Nanobody variants against a clostridial DUF2087 domain-containing protein

The starting design is a nanobody (VHH) with this sequence: QVQLQESGGGLVQPGGSLRLSCAASGTLSDYGVMGWYRQAPGKERELVASITSKGITQYAESVEGRFTISRDNVKNTLYLQMNSLKPEDTAMYYCRDLSEPSWGQGTQVTVSS

Its target is a DUF2087 domain-containing protein from Clostridia: MLFERGLAMIKDKYKVTKEESEKVFINYFKVENGNEILSTLPSKEKKKVIVLKYIMKNFEASKKYDYKQINRKLKEIYSDYATIRRHLIDYGFMERTRDCKYYWVNERM

The predicted pose of the binder on its target:
Amino acid sequence: MLFERGLAMIKDKYKVTKEESEKVFINYFKVENGNEILSTLPSKEKKKVIVLKYIMKNFEASKKYDYKQINRKLKEIYSDYATIRRHLIDYGFMERTRDCKYYWVNERM
Amino acid sequence: QVQLQESGGGLVQPGGSLRLSCAASGTLSDYGVMGWYRQAPGKERELVASITSKGITQYAESVEGRFTISRDNVKNTLYLQMNSLKPEDTAMYYCRDLSEPSWGQGTQVTVSS
């Protein structure tokens, strides 16, 4: 249904095997100074979903992050953190206030 | 249901060794990339080491050469052998399947003279 599809979040669009997740981690992340650093943002949507799932473990459920806090966390992961932040909202991993002052984990997972 | 149980932490002198264990429950999924994280007081959690299902490992620079991650896929148990421990290794240590959102309770490692 178009209505159900319109409500479906991109984060839930794909069935992802453990092998696929493992390949994305190996190919797109490295560990530097205890941080999981994203080397490049994949161009394909399924791989982006996998990357964003790994990034989400840096955020606590039930916690609200102001704009500075979310940017600080994402900057430690990838230099173009604004693109990551936009994708986290667009893909349904996080929600925000209309004025973009506060962000939080989408618990409808 | 993922249920991970860390053990093996304790108080140790600088230069000492500890072996951490992480037992996964009977919830049967093919575990992907597994890792050990640590969180020192007042700091963010950091990834210490990771290992793939095929045994490919990565380490944080601060522990490379001193720590060894390993996994026993039959027993669903992840290990972290920690040698040449330093006071800065003091932290709560957690194991995790990196593709899953859940965290265990952690096991405390304290390195102090």

Numbering runs sequentially along each chain rather than by an antibody scheme. All structures and binding effects here come from computation and await testing at the bench.

The nanobody's loops sit against helical parts of the target. V33 in CDR1 rests against target E22 and F25. In CDR2, T52 meets target E22 and I26, while S53 hydrogen-bonds to that same glutamate. In CDR3, R96 lies against target K57, and L98 against target F25 and Y54. The framework also takes part: Y37 hydrogen-bonds to target E36, E46 touches target G34, and L47 contacts target V31 and E36 while pairing its backbone with that of G34.

1. Y59W enlarges a CDR2 aromatic residue that only grazes target V31. Predicted binding is essentially unchanged, and the starting design remains the current lead. The tryptophan makes the same marginal contact, so the extra ring area probably has little to cover.

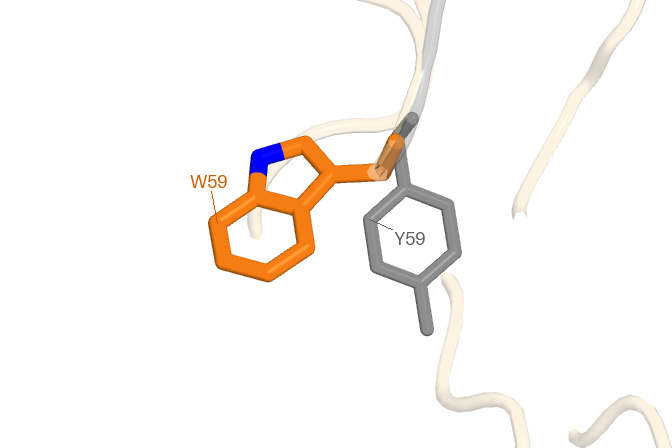
Y59W is shown with the old side chain gray and the new one orange; target residues, blue in these close-ups, are too distant to appear here. Only one of the repeated predictions is pictured each time, with dashes for its possible hydrogen bonds; the text follows the consensus of the predictions, so the two can differ.

2. Q58Y puts a ring in place of a CDR2 glutamine that lightly brushes target F25, F29, K30 and V31. The swap is predicted to diminish binding. The candidate cannot be placed reliably on the target; a rigid ring may fit this edge less easily than a flexible glutamine, despite the aromatic neighbors.

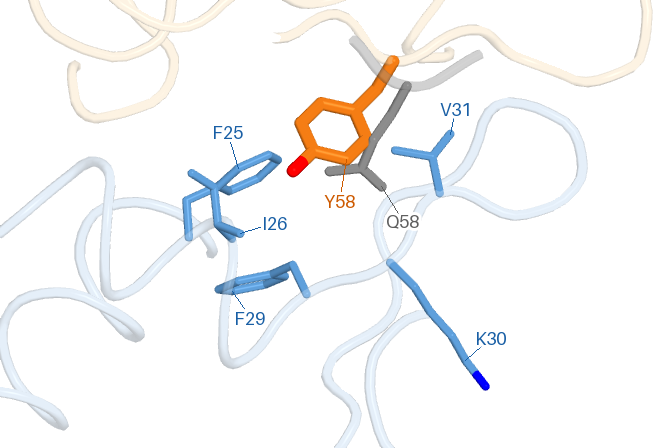
Q58Y is shown with target F25, I26, F29, K30 and V31.

3. T52D introduces a negative charge in CDR2, where threonine lies against target E22 and I26. This is computed to be unfavorable. The new contacts are uncertain, but aspartate could repel the glutamate, and it lacks the methyl group that suits the isoleucine.

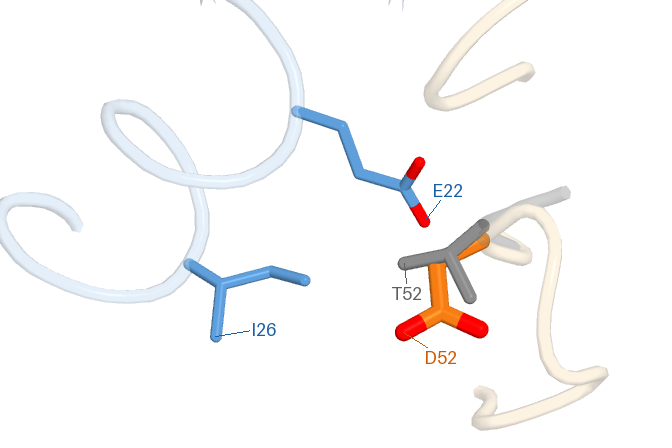
T52D appears beside target E22 and I26.

4. L98R replaces the CDR3 leucine touching target F25 and Y54 with a long, positive side chain. The change is expected to hurt binding. No dependable arrangement emerges, though burying a charge in this aromatic patch, close to target K57, is a plausible cost.

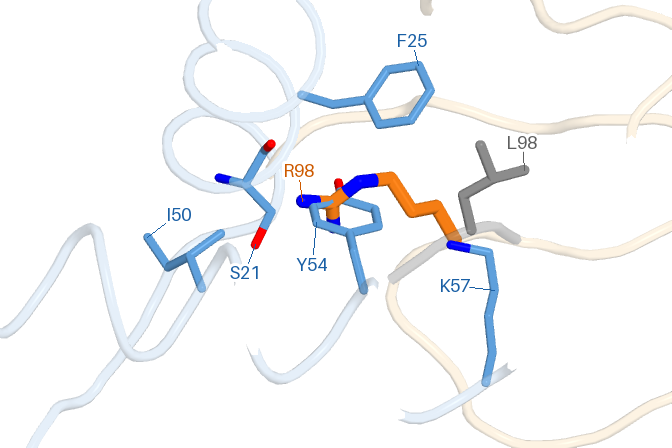
L98R is overlaid on the earlier design's pose, with target S21, F25, I50, Y54 and K57.

5. S53K changes the CDR2 serine that hydrogen-bonds to target E22 through both backbone and side chain. Binding is predicted to diminish, and the lysine's placement is unresolved. Opposite charges can attract, but lysine may be too long to reproduce the serine's close hydrogen bond.

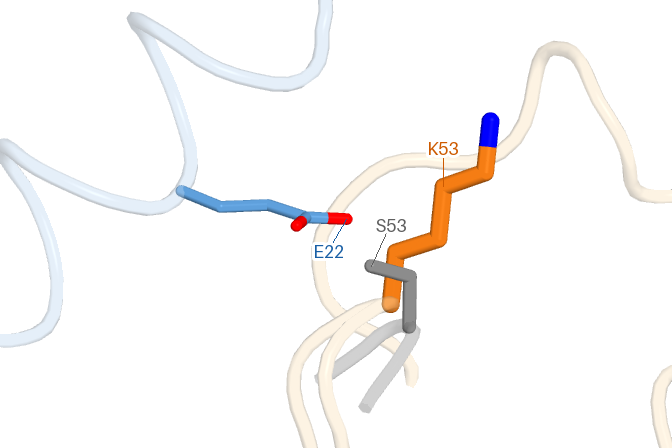
S53K is shown next to target E22.

6. D30Y exchanges a CDR1 aspartate, in slight contact with target K18, for tyrosine. The result is computed to be unfavorable. Without a trustworthy structure, one tentative explanation is the loss of a loose attraction between the acid and the lysine.

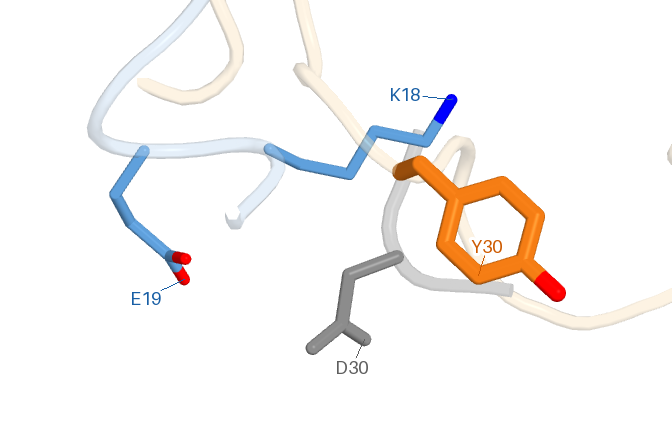
D30Y is overlaid on the earlier design's pose, near target K18 and E19.

7. Y59R puts a positive charge at the CDR2 position that skims target V31. The swap is expected to make little difference, and it is not kept. Its geometry is uncertain, but similar outcomes for tyrosine, tryptophan and arginine suggest that this side chain contributes little to the interface.

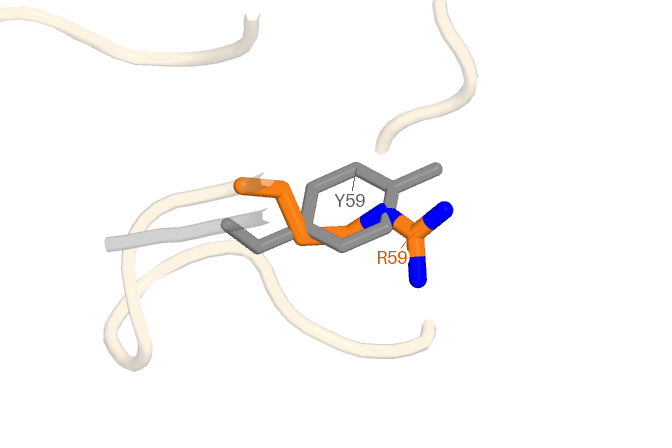
Y59R is shown with no target residue near enough to draw.

8. L98Q substitutes a neutral, polar amide for the CDR3 leucine against target F25 and Y54. It is predicted to diminish binding. The contacts cannot be assigned, but taken with L98R, the result suggests that this patch prefers a broad nonpolar surface to a flexible polar chain.

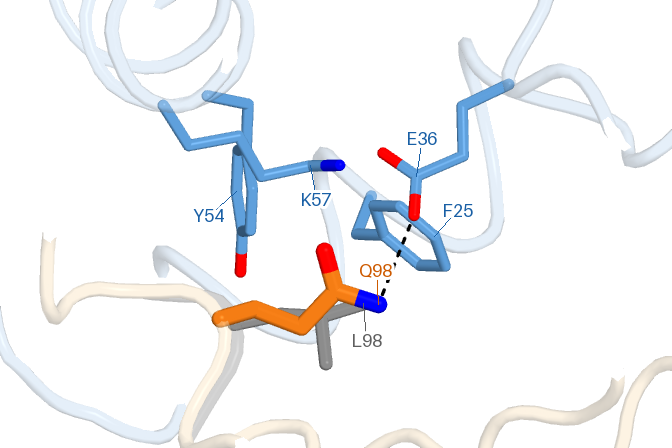
L98Q is shown among target F25, E36, Y54 and K57.

9. V33I adds one carbon to the CDR1 valine resting on target E22 and F25. Computed binding stays about level, so the starting design is still the current lead. The isoleucine's position is unclear; its similar branched, nonpolar shape may simply do the same job.

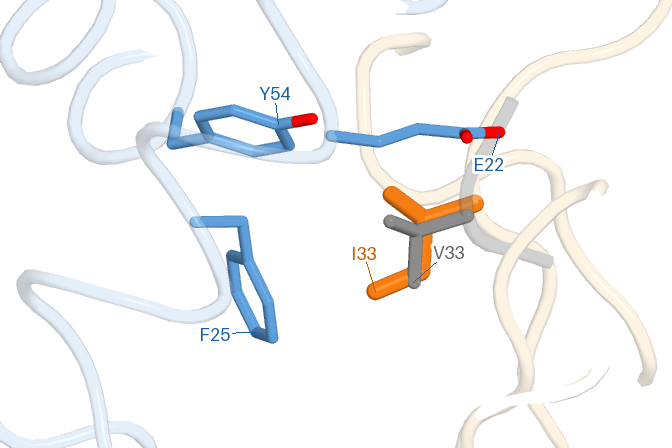
V33I appears with target E22, F25 and Y54.

10. L98F brings an aromatic ring to the CDR3 site where leucine meets target F25 and Y54. The swap is predicted to boost binding greatly, and this candidate becomes the current lead. F98 keeps both contacts and reaches target K57, while the backbone of binder V33 gains a hydrogen bond to target E22. The flat ring likely fills the space between the target's aromatics and the lysine's hydrocarbon stem more completely than leucine does.

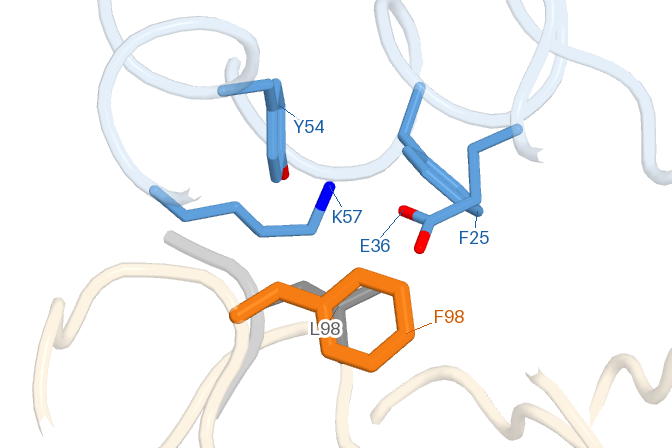
L98F is shown among target F25, E36, Y54 and K57.

11. F98Y adds a hydroxyl to the ring now lying against target F25, Y54 and K57. This is expected to help, and Y98 passes into the current lead. The tyrosine retains those contacts and also touches and hydrogen-bonds to E36, on a target strand. Unlike arginine or glutamine, it seems to deliver a polar group to a partner while preserving the nonpolar packing.

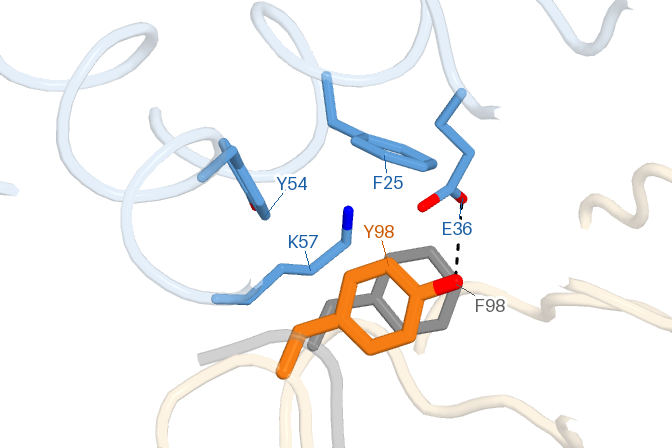
F98Y is shown with target F25, E36, Y54 and K57.

12. M34L alters a CDR1 methionine that has no persistent contact with the target. The swap is computed to be strongly unfavorable, and it leaves the complex poorly defined. Interface contacts do not explain this. The position usually faces a nanobody's core, so a branched replacement might disturb the support beneath the loop.

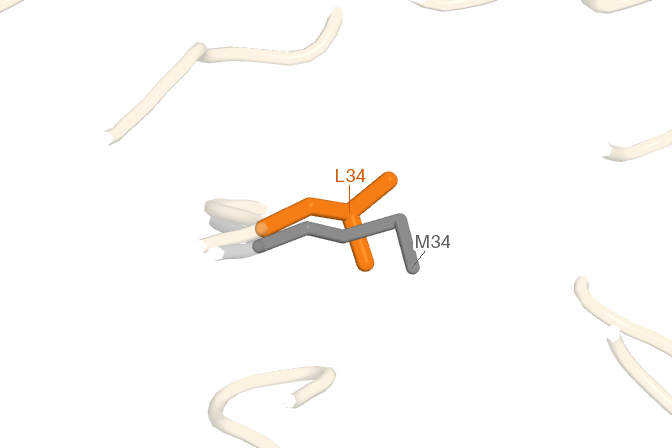
M34L is shown with no target residue within drawing range.

13. T52G removes the CDR2 side chain that contacts target E22 and I26. Predicted binding diminishes sharply. No reliable placement is available, but glycine presumably gives up packing and loosens the loop. Together with T52D, this points to a preference for threonine's compact, uncharged bulk.

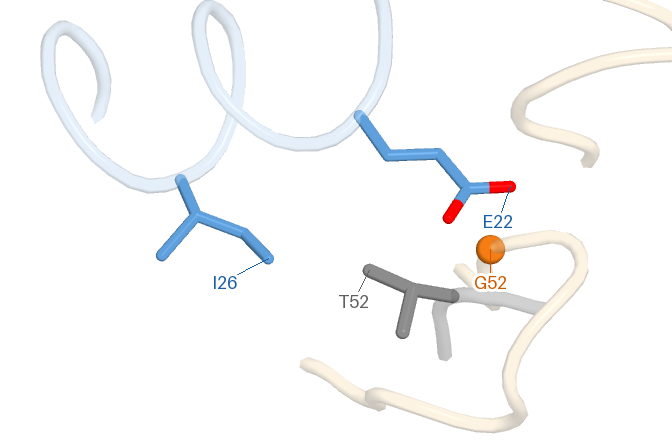
T52G appears beside target E22 and I26.

14. S99W places a large indole on CDR3, where serine makes no lasting target contact. The change is predicted to boost binding and joins Y98 in the current lead. W99 nestles against target V16, S21, I50, K53 and Y54, and its backbone hydrogen-bonds to K53. Target K57 gains a hydrogen bond from binder Y37 and contact with binder P101, but loses its packing with binder R96. Binder V33 and S53 also lose packing against target Y54 and K18, respectively. The newly covered, partly hydrophobic surface probably outweighs these losses.

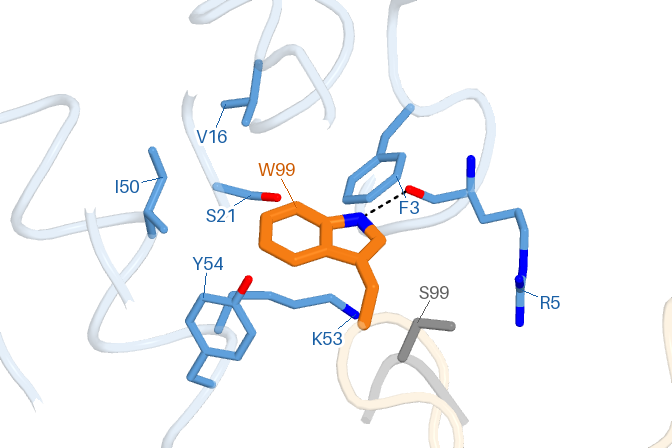
S99W is shown with target residues including V16, S21, I50, K53 and Y54.

15. G32E adds an acidic side chain to a CDR1 glycine in glancing contact with target K18 and E22. It is expected to hurt binding badly. Binder E32 presses against both residues and hydrogen-bonds to target S21 and Y54. Elsewhere, binder R45 and K54 form salt bridges with target E60 and E19, respectively, and binder E100 meets target L7. However, packing is lost between binder V33 and target E22, and between binder W99 and target V16. Crowding an acid against target E22 may cost more than the added contacts return.

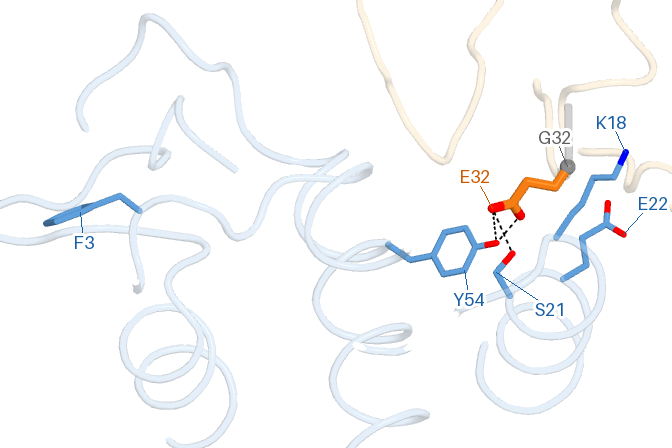
G32E is shown with target F3, K18, S21, E22 and Y54.

16. S53F sets a bulky ring in place of the CDR2 serine whose backbone and hydroxyl both bond to target E22. The computed effect is highly unfavorable. The backbone bond survives, but the side-chain bond disappears. Binder W99 trades contact with target V16 for target I10, and binder V33 regains target Y54. As with S53K, replacing a small hydroxyl with a much larger group is the likely problem.

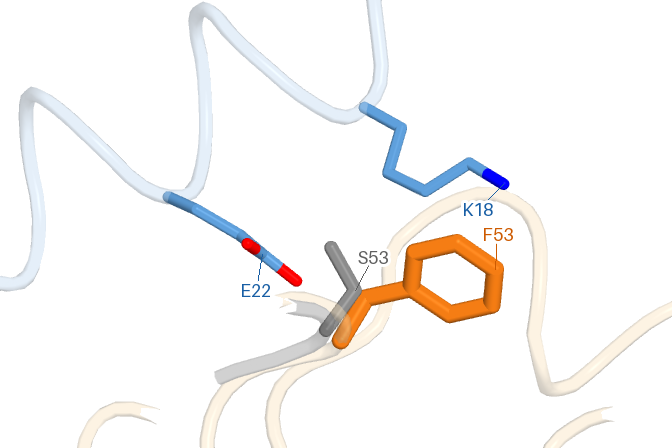
S53F appears near target K18 and E22.

The best design overall is L98Y+S99W, which is predicted to bind far better than the starting design and has a confidently modelled interface.

Its sequence is: QVQLQESGGGLVQPGGSLRLSCAASGTLSDYGVMGWYRQAPGKERELVASITSKGITQYAESVEGRFTISRDNVKNTLYLQMNSLKPEDTAMYYCRDYWEPSWGQGTQVTVSS

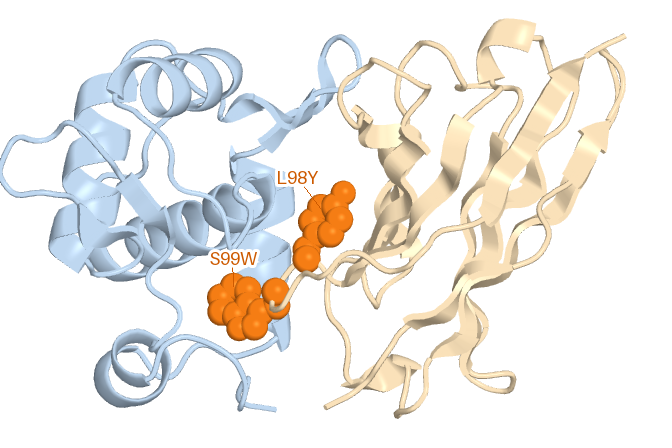
The whole final complex is shown with the target pale blue, the binder pale orange and the side chains that differ from the start as orange spheres.

Against this target, the predictions favor adjacent aromatic residues in CDR3. Binder position 98 does best with a ring against target F25, Y54 and K57, preferably tyrosine, whose hydroxyl reaches target E36. Tryptophan at binder position 99 extends the interface over target V16, S21, I50, K53 and Y54. Beside this pair, binder E100 forms a salt bridge with target K53.

Around target E22 and I26, the predictions favor keeping the binder's small residues: glycine at 32, valine or isoleucine at 33, threonine at 52 and a hydrogen-bonding serine at 53. Framework Y37 and L47 support the modelled interface around target E36, although no swap tests them, while binder position 59 tolerates both replacements tried.

The predictions argue against flexible polar side chains at binder position 98, acids at 32 or 52, glycine at 52 and bulky groups at 53. They also favor retaining binder D30, Q58 and M34, whose replacements are computed to be costly even though the original residues show little or no target contact when swapped.